# Reshaping a nanobody against a plant TLDc protein

The target is a TLDc domain-containing protein from Pentapetalae, a large group of flowering plants. The sequence used here may be just one domain of it.

Target sequence: MPKLTDESLFLYAELYGFLQLALPNIVKGCEWGSTVKHGISLRTLIRKSGDLPGPCLLITGDMQGAIFGGLFESPLAPTAKQKYQGTNQTFVFTTIDGGPRLFRPKGANRYFYLCLNDLLAFGGGGNFALRLDGDLLNFNFVARRLSGTSGPCDTFENQCLAHNQEFELKNVELWGFTHSSQYTN

Starting nanobody: QVQLVETGGGLVQAGGSLRLSCAASGSISRIETMGWFRQAPGKEREFVATIFWREDYTYYADSVKGRFTISRDNGKNMVYLQMHSLKPEDTAIYYCAASEELTLGPSRGFDYWGQGTQVTVSS

Predicted starting complex, target first:
């Protein structure tokens, strides 16, 4: 059974087990805790990442039921210029084909993830594997949902992670990892 | 670039056992997942089992849990499917498959396929 301290709109038993095997060794077997719920702006997502230092798993989905995301290092630190961050432990994943598939860096570049004040993206060389941003051109939607894009990129040699290359996100979750109260008994 | 060759198929009576083998050759350094699928006449190809090449993780279809075991020998580049308590419903062509990604078995997630080996389970 998953070791989650919070409810999830996306995680089911098989997806949890699959992702846990892909996590960095330092957090394998840890309890998963979330600080981010649906309906949050990108700025709030970035700020809330500070509550979960270390490896952090972004999980989200499109309106058609695909679940996807990626691993980054918290806290997110937006840069003034487009400066890629991360290591080869970064990955992206999707369930679009009916089960989970995970893409690790293939060595073509070091474009793991990028964080700006209005952008969080994974990958490079071609498309972003996953890009999240706010829709600032439509003020009626700024506080409701993030929008995103996905396409093949050289970093991960991935497929589009979502049903369409452009999409609205259903919900966004950030998950961090702690050695649970089982040590404190 | 990756060739997969299945062996070990055949005719077996219900309740019997059979072991399938899959030899992988070629440019196998990027393989992360191996799996077995099957296709009965007139049906779509269905997932049977997967094993991660570098992790101790296996995953099975509900219809075969407790009866089939997937295993690997990385030194020989082999994957096996040990089948016990075989039923007529297990009759199918069994395919070995490989993926350069970690995946739990959607067929579209597999990049390389063998030609298949027939398993026939008689009453």
């Amino acid at each position: 059974m998953p070791k989650l301290t919070d409810e999830s709109l996306f995680l089911y038993a098989e997806l949890y087990g699959f992702l846990q095997l892909a996590l960095p060794n330092i957090v394998k077997g840890c309890e998963w805790g979330s600080t981010v719920k649906h309906g949050i702006s990108l700025r709030t997502l970035i700020r809330k990442s500070g509550d979960l230092p270390g490896p952090c798993l972004l999980i989200t989905g499109d309106m058609q039921g695909a679940i996807f995301g990626g691993l980054f290092e918290s806290p997110l630190a937006p840069t003034a210029k487009q400066k890629y961050q991360g290591t080869n432990q970064t990955f992206v994943f999707t369930t679009i084909d009916g089960g989970p598939r995970l893409f690790r860096p293939k060595g073509a570049n070091r474009y793991f993830y990028l964080c700006l004040n209005d952008l969080l993206a994974f990958g490079g060389g071609g498309n972003f594997a996953l890009r999240l941003d706010g829709d600032l051109l439509n003020f009626n939607f700024v506080a409701r949902r993030l929008s995103g894009t996905s396409g093949p990129c050289d970093t991960f040699e991935n497929q589009c992670l979502a049903h369409n290359q452009e999409f609205e996100l259903k919900n966004v979750e950030l998950w961090g990892f702690t050695h649970s109260s089982q040590y404190t008994n | 670039q990756v060739q997969l060759v299945e062996t070990g198929g055949g005719l077996v009576q219900a309740g019997g056992s059979l072991r399938l083998s899959c030899a992988a050759s070629g440019s196998i350094s990027r393989i992360e997942t191996m799996g077995w699928f099957r296709q009965a006449p007139g049906k779509e190809r269905e997932f049977v089992a997967t094993i991660f090449w570098r992790e101790d993780y296996t995953y099975y279809a509900d219809s075969v849990k407790g009866r089939f075991t997937i295993s690997r020998d990385n030194g020989k580049n082999m994957v096996y499917l040990q089948m016990h308590s075989l039923k007529p419903e297990d009759t199918a062509i069994y395919y070995c498959a490989a993926s350069e990604e970690l995946t739990l078995g959607p067929s579209r997630g597999f990049d390389y396929w063998g030609q298949g080996t027939q398993v026939t389970v008689s009453s």

The target's site spans a helical patch (E14, F18, L21), a strand (R101 to F103) and loops that include D97 to P100, K106 and E157. The nanobody sets CDR2 against the helical patch, runs CDR3 along the strand and reaches E157 with CDR1. Numbering is sequential along each chain and follows no antibody scheme.

Every structure and outcome below is computed, and none is measured. Each step makes one or two replacements in the current lead, the best design so far, and is compared with it.

## Step 1: L102V/T103L

What happens when two CDR3 neighbors become valine and leucine?

Result: L102V/T103L is predicted to bind more weakly. In the lead, binder L102 rests against target F18 and L102, sharing a backbone hydrogen bond with the latter. Binder T103 touches target R101 and hydrogen-bonds to the P100 backbone. The variant cannot be placed reliably on the target, and neither replacement can be singled out.

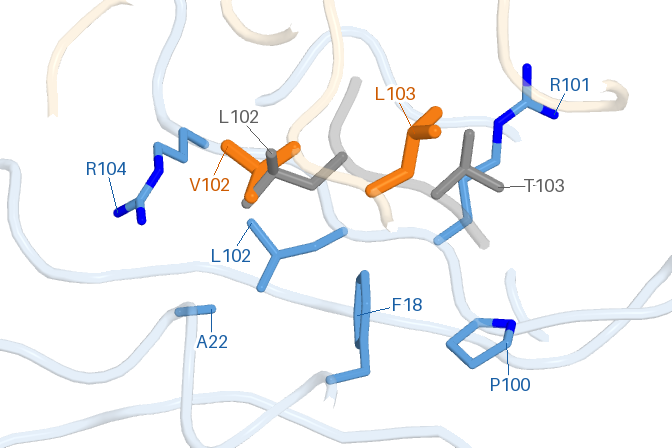
L102V/T103L near target F18, P100, R101 and L102, with old side chains gray, new ones orange and target residues blue. These views use one predicted model apiece and draw its polar contacts as dashes; the discussion ignores those that don't recur across predictions.

## Step 2: R30S

How does a small, neutral serine compare with arginine in CDR1?

Result: With R30S, predicted affinity falls. Binder R30 forms a salt bridge with target E157, which serine cannot do. Losing that charge pair is a plausible cause, although the variant's binding geometry is uncertain.

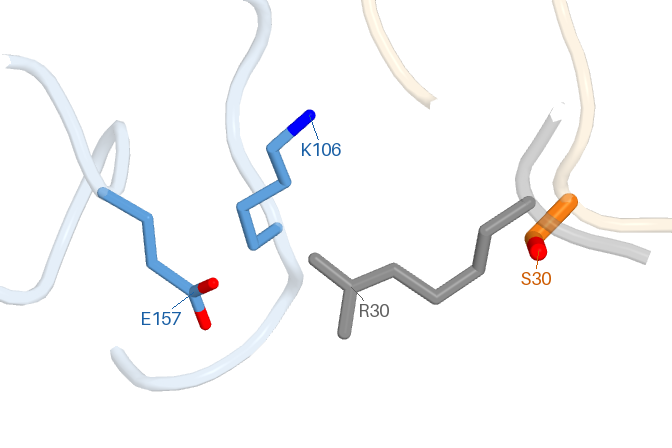
R30S with target K106 and E157.

## Step 3: T103V

What does trading threonine's hydroxyl for a methyl group do?

Result: T103V leaves predicted affinity about the same. Valine gives up the hydrogen bond to the target's P100 backbone but still leans on R101. Meanwhile, binder E101 gains a salt bridge to target R101 and contact with target L102. These changes may offset one another, and the starting design remains the lead.

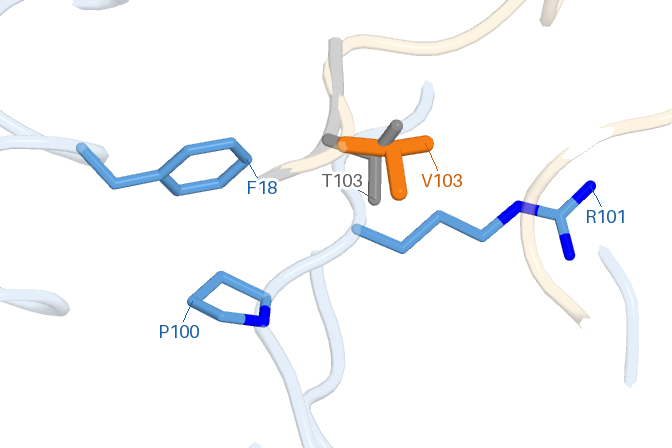
T103V beside target F18, P100 and R101.

## Step 4: P106L

What if a CDR3 proline becomes leucine?

Result: P106L is computed to be unfavorable. The proline sits against target D97 and G99, while the leucine variant yields no dependable model of the complex. Proline's compact ring restricts the backbone, so it may help hold CDR3 in a shape that suits this target loop.

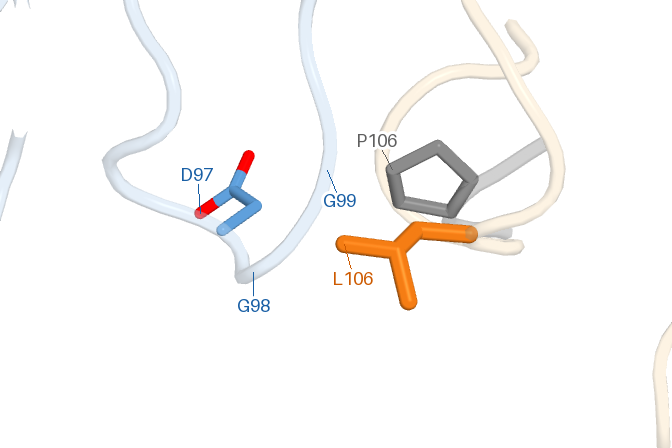
P106L next to target D97, G98 and G99.

## Step 5: L104V

How does a shorter hydrophobic side chain fare at binder position 104?

Result: The predicted effect of L104V is negative. Leucine nestles among target E14, F18 and P100, with a backbone hydrogen bond to P100. Valine branches closer to the backbone and may not reach across this patch, though its placement is too uncertain to tell.

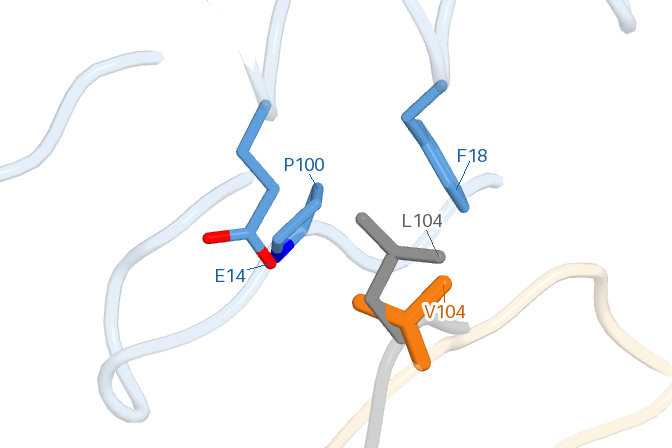
L104V among target E14, F18 and P100.

## Step 6: T103V/G105H

What comes of pairing valine at 103 with histidine at 105?

Result: T103V/G105H is predicted to bind much more tightly and becomes the current lead. Glycine makes no lasting contact with the target, whereas histidine reaches target G99. Valine again keeps the contact with target R101 and loses the hydrogen bond to P100.

Other CDR3 contacts shift too. Binder E100 gains a backbone hydrogen bond to target K106, and binder P106 now touches target R101. Binder E101 loses its contact with R101 and its salt bridge to K106, and binder D111 loses its salt bridge to R101. Since T103V alone is neutral, the histidine probably drives the gain, perhaps with help from the valine.

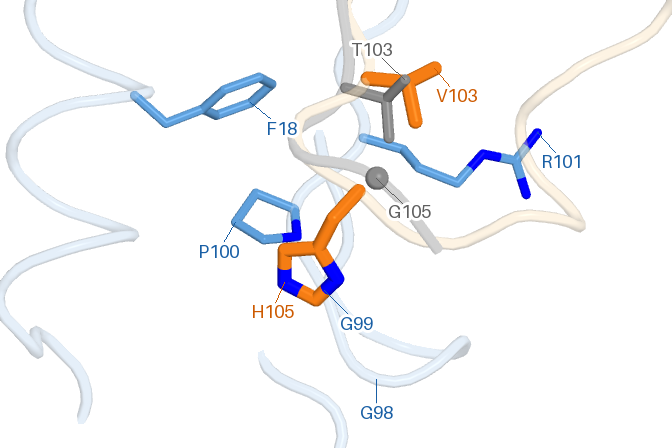
T103V/G105H with target F18 and G98 through R101.

## Step 7: E55L/Y57L

How do two leucines in CDR2 affect the design?

Result: E55L/Y57L is predicted to bind worse. Binder position 55 exchanges a salt bridge with target K28 for a glancing contact with L21. Leucine at 57 meets L21 as the tyrosine does, and binder Y59 stops resting against target E14. Either replacement, or both, could be responsible.

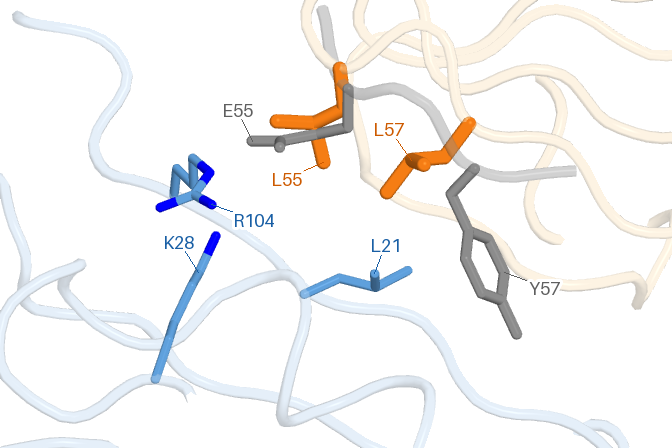
E55L/Y57L near target L21, K28 and R104.

## Step 8: Y57Q/L104Y

What if CDR2 gives up a tyrosine and CDR3 acquires one?

Result: Predicted affinity falls sharply with Y57Q/L104Y. In the lead, binder Y57 covers target L21, and binder L104 fits against E14, F18 and P100. No trustworthy arrangement emerges for the variant. Glutamine may be too polar for the first spot or tyrosine too bulky for the second, but this step cannot separate them.

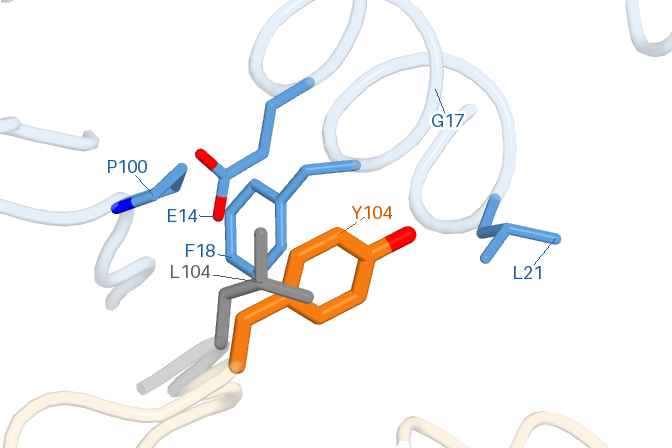
L104Y with target E14, F18, L21 and P100.

## Step 9: L102V/L104V

What happens when both CDR3 leucines become valine?

Result: L102V/L104V is computed to be strongly unfavorable. Both leucines contact target F18, and both make backbone hydrogen bonds to the target. The variant has no reliable placement, but shortening the pair plausibly strips hydrophobic cover from F18. That reading agrees with steps 1 and 5.

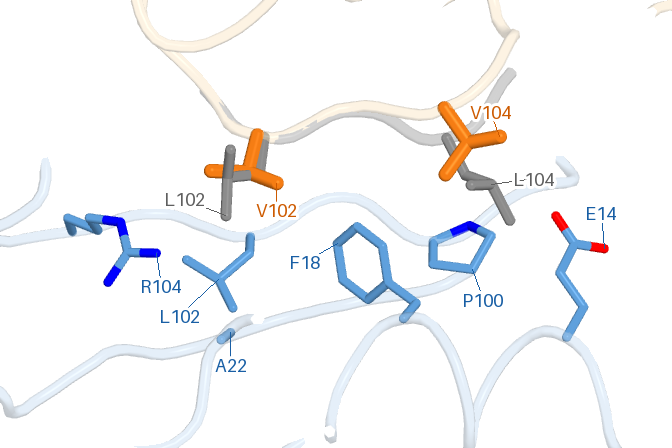
L102V/L104V beside target E14, F18, P100 and L102.

## Step 10: R30E

What does reversing the charge at binder position 30 do?

Result: R30E is predicted to bind more weakly. The salt bridge to target E157 disappears, and glutamate finds no consistent partner. With both serine and glutamate falling short of arginine, a long, positive side chain appears to suit this acidic spot.

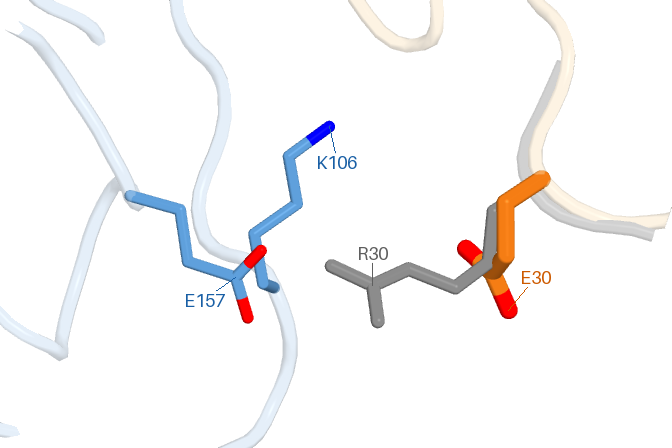
R30E with target K106 and E157.

## Step 11: H105Y

How does a larger aromatic ring compare with histidine at 105?

Result: H105Y has a negative predicted effect. Where histidine touches only target G99, tyrosine lies along G98, G99 and P100 and hydrogen-bonds to the G98 backbone. The contacts look richer, so they do not explain the decline.

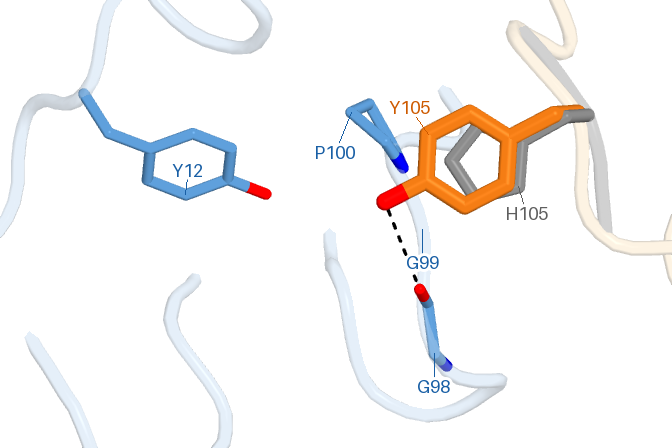
H105Y near target Y12, G98, G99 and P100.

## Step 12: E55I

What if isoleucine takes the place of glutamate in CDR2?

Result: With E55I, predicted affinity rises, and the replacement joins T103V/G105H in the current lead. The salt bridge to target K28 gives way to a light brush with L21, and binder Y59 loses its packing against target E14.

These contacts hardly account for a gain. One possibility is that a nonpolar group suits the surroundings of L21, while the salt bridge contributes little. Step 7 shows similar changes at 55, which hints that Y57L is the liability there, although leucine and isoleucine need not behave alike.

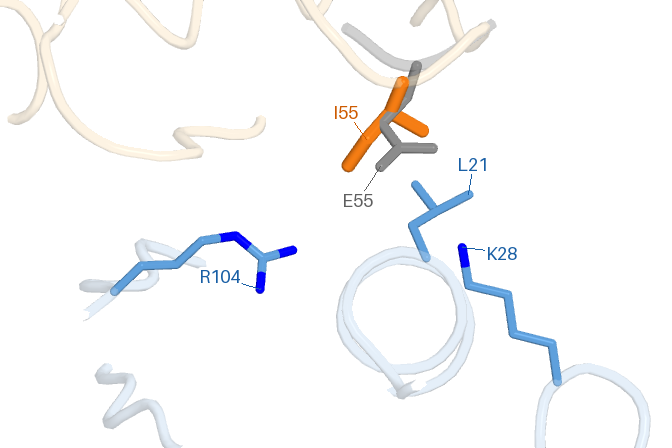
E55I with target L21, K28 and R104.

## Step 13: H105R

How does a long, positively charged side chain fare at 105?

Result: H105R is predicted to bind worse. In the current lead's model, binder H105 now hydrogen-bonds to target E14. Arginine makes a salt bridge with E14 and a hydrogen bond to the target's G98 backbone, so the contacts again leave the outcome unexplained. Tyrosine and arginine are both larger than histidine, which may be a better size for this position.

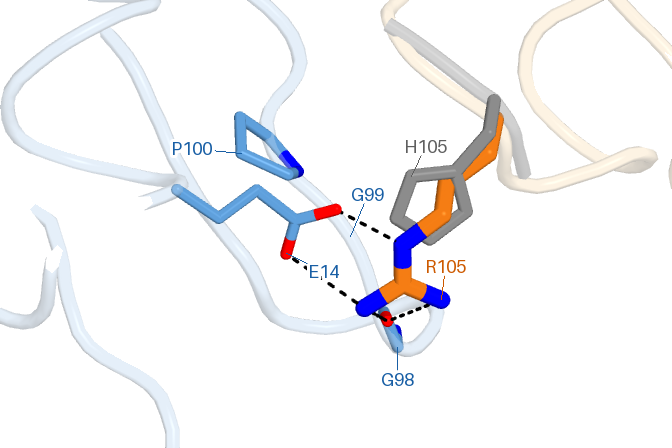
H105R beside target E14, G98, G99 and P100.

## Step 14: Y59D

What follows from changing a CDR2 tyrosine to aspartate?

Result: Y59D is predicted to bind far more weakly. Binder Y59 donates a hydrogen bond to target E14 in the lead, whereas aspartate puts a negative charge beside that glutamate. Repulsion in place of a hydrogen bond is the likely cause. Farther away, binder E101 picks up contacts with target R101 and L102, and binder P106 loses touch with R101.

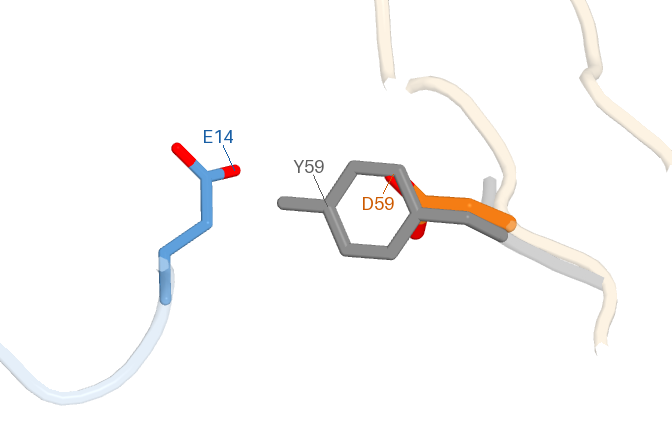
Y59D and target E14.

## Step 15: E101H

What does histidine do in place of glutamate at binder position 101?

Result: E101H is computed to be strongly favorable and is carried into the lead. Glutamate lies against target F103 and forms a salt bridge with K106. Histidine gives up that bridge, keeps the F103 contact, and both touches target E157 and hydrogen-bonds to its backbone. Removing a negative charge may also help, since binder E100 already sits close to the acidic E157.

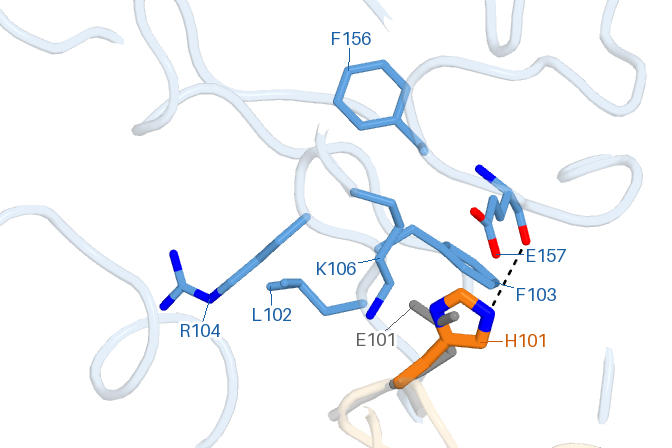
E101H among target F103, K106, F156 and E157.

## The final design: E55I/E101H/T103V/G105H

The best design overall carries four replacements. It is predicted to bind much better than the starting nanobody, and its interface is modelled with confidence.

Final sequence: QVQLVETGGGLVQAGGSLRLSCAASGSISRIETMGWFRQAPGKEREFVATIFWRIDYTYYADSVKGRFTISRDNGKNMVYLQMHSLKPEDTAIYYCAASEHLVLHPSRGFDYWGQGTQVTVSS

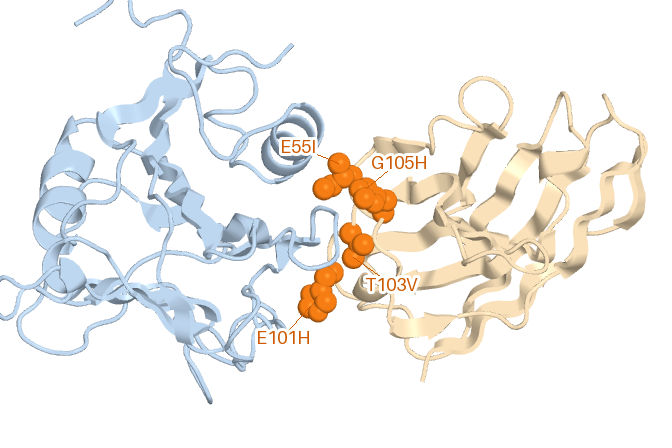
The whole final complex, with the target pale blue, the binder pale orange and side chains that differ from the start as orange spheres.

## What this target wants from a binder

The predictions favor a hydrophobic center. Binder L102 and L104 cover target F18 while their backbones pair with target L102 and P100. Binder F52 bridges target F18 and L21, and I55 and Y57 add further cover for L21. Position 103 accepts threonine or valine against target R101 in the starting design, and proline at 106 suits the loop around target D97.

Around that center, the models prefer specific polar partners: arginine at 30 and histidine at 101 for target E157, and tyrosine at 59 and histidine at 105 for target E14.

They argue against shortening the CDR3 leucines, placing acidic residues at 30 or 59, and enlarging 105 to tyrosine or arginine. Y57 is best kept too, though it is only ever changed alongside another residue. Salt bridges alone are a poor guide here: two replacements that raise predicted affinity each remove one, while H105R adds one and is predicted to bind worse.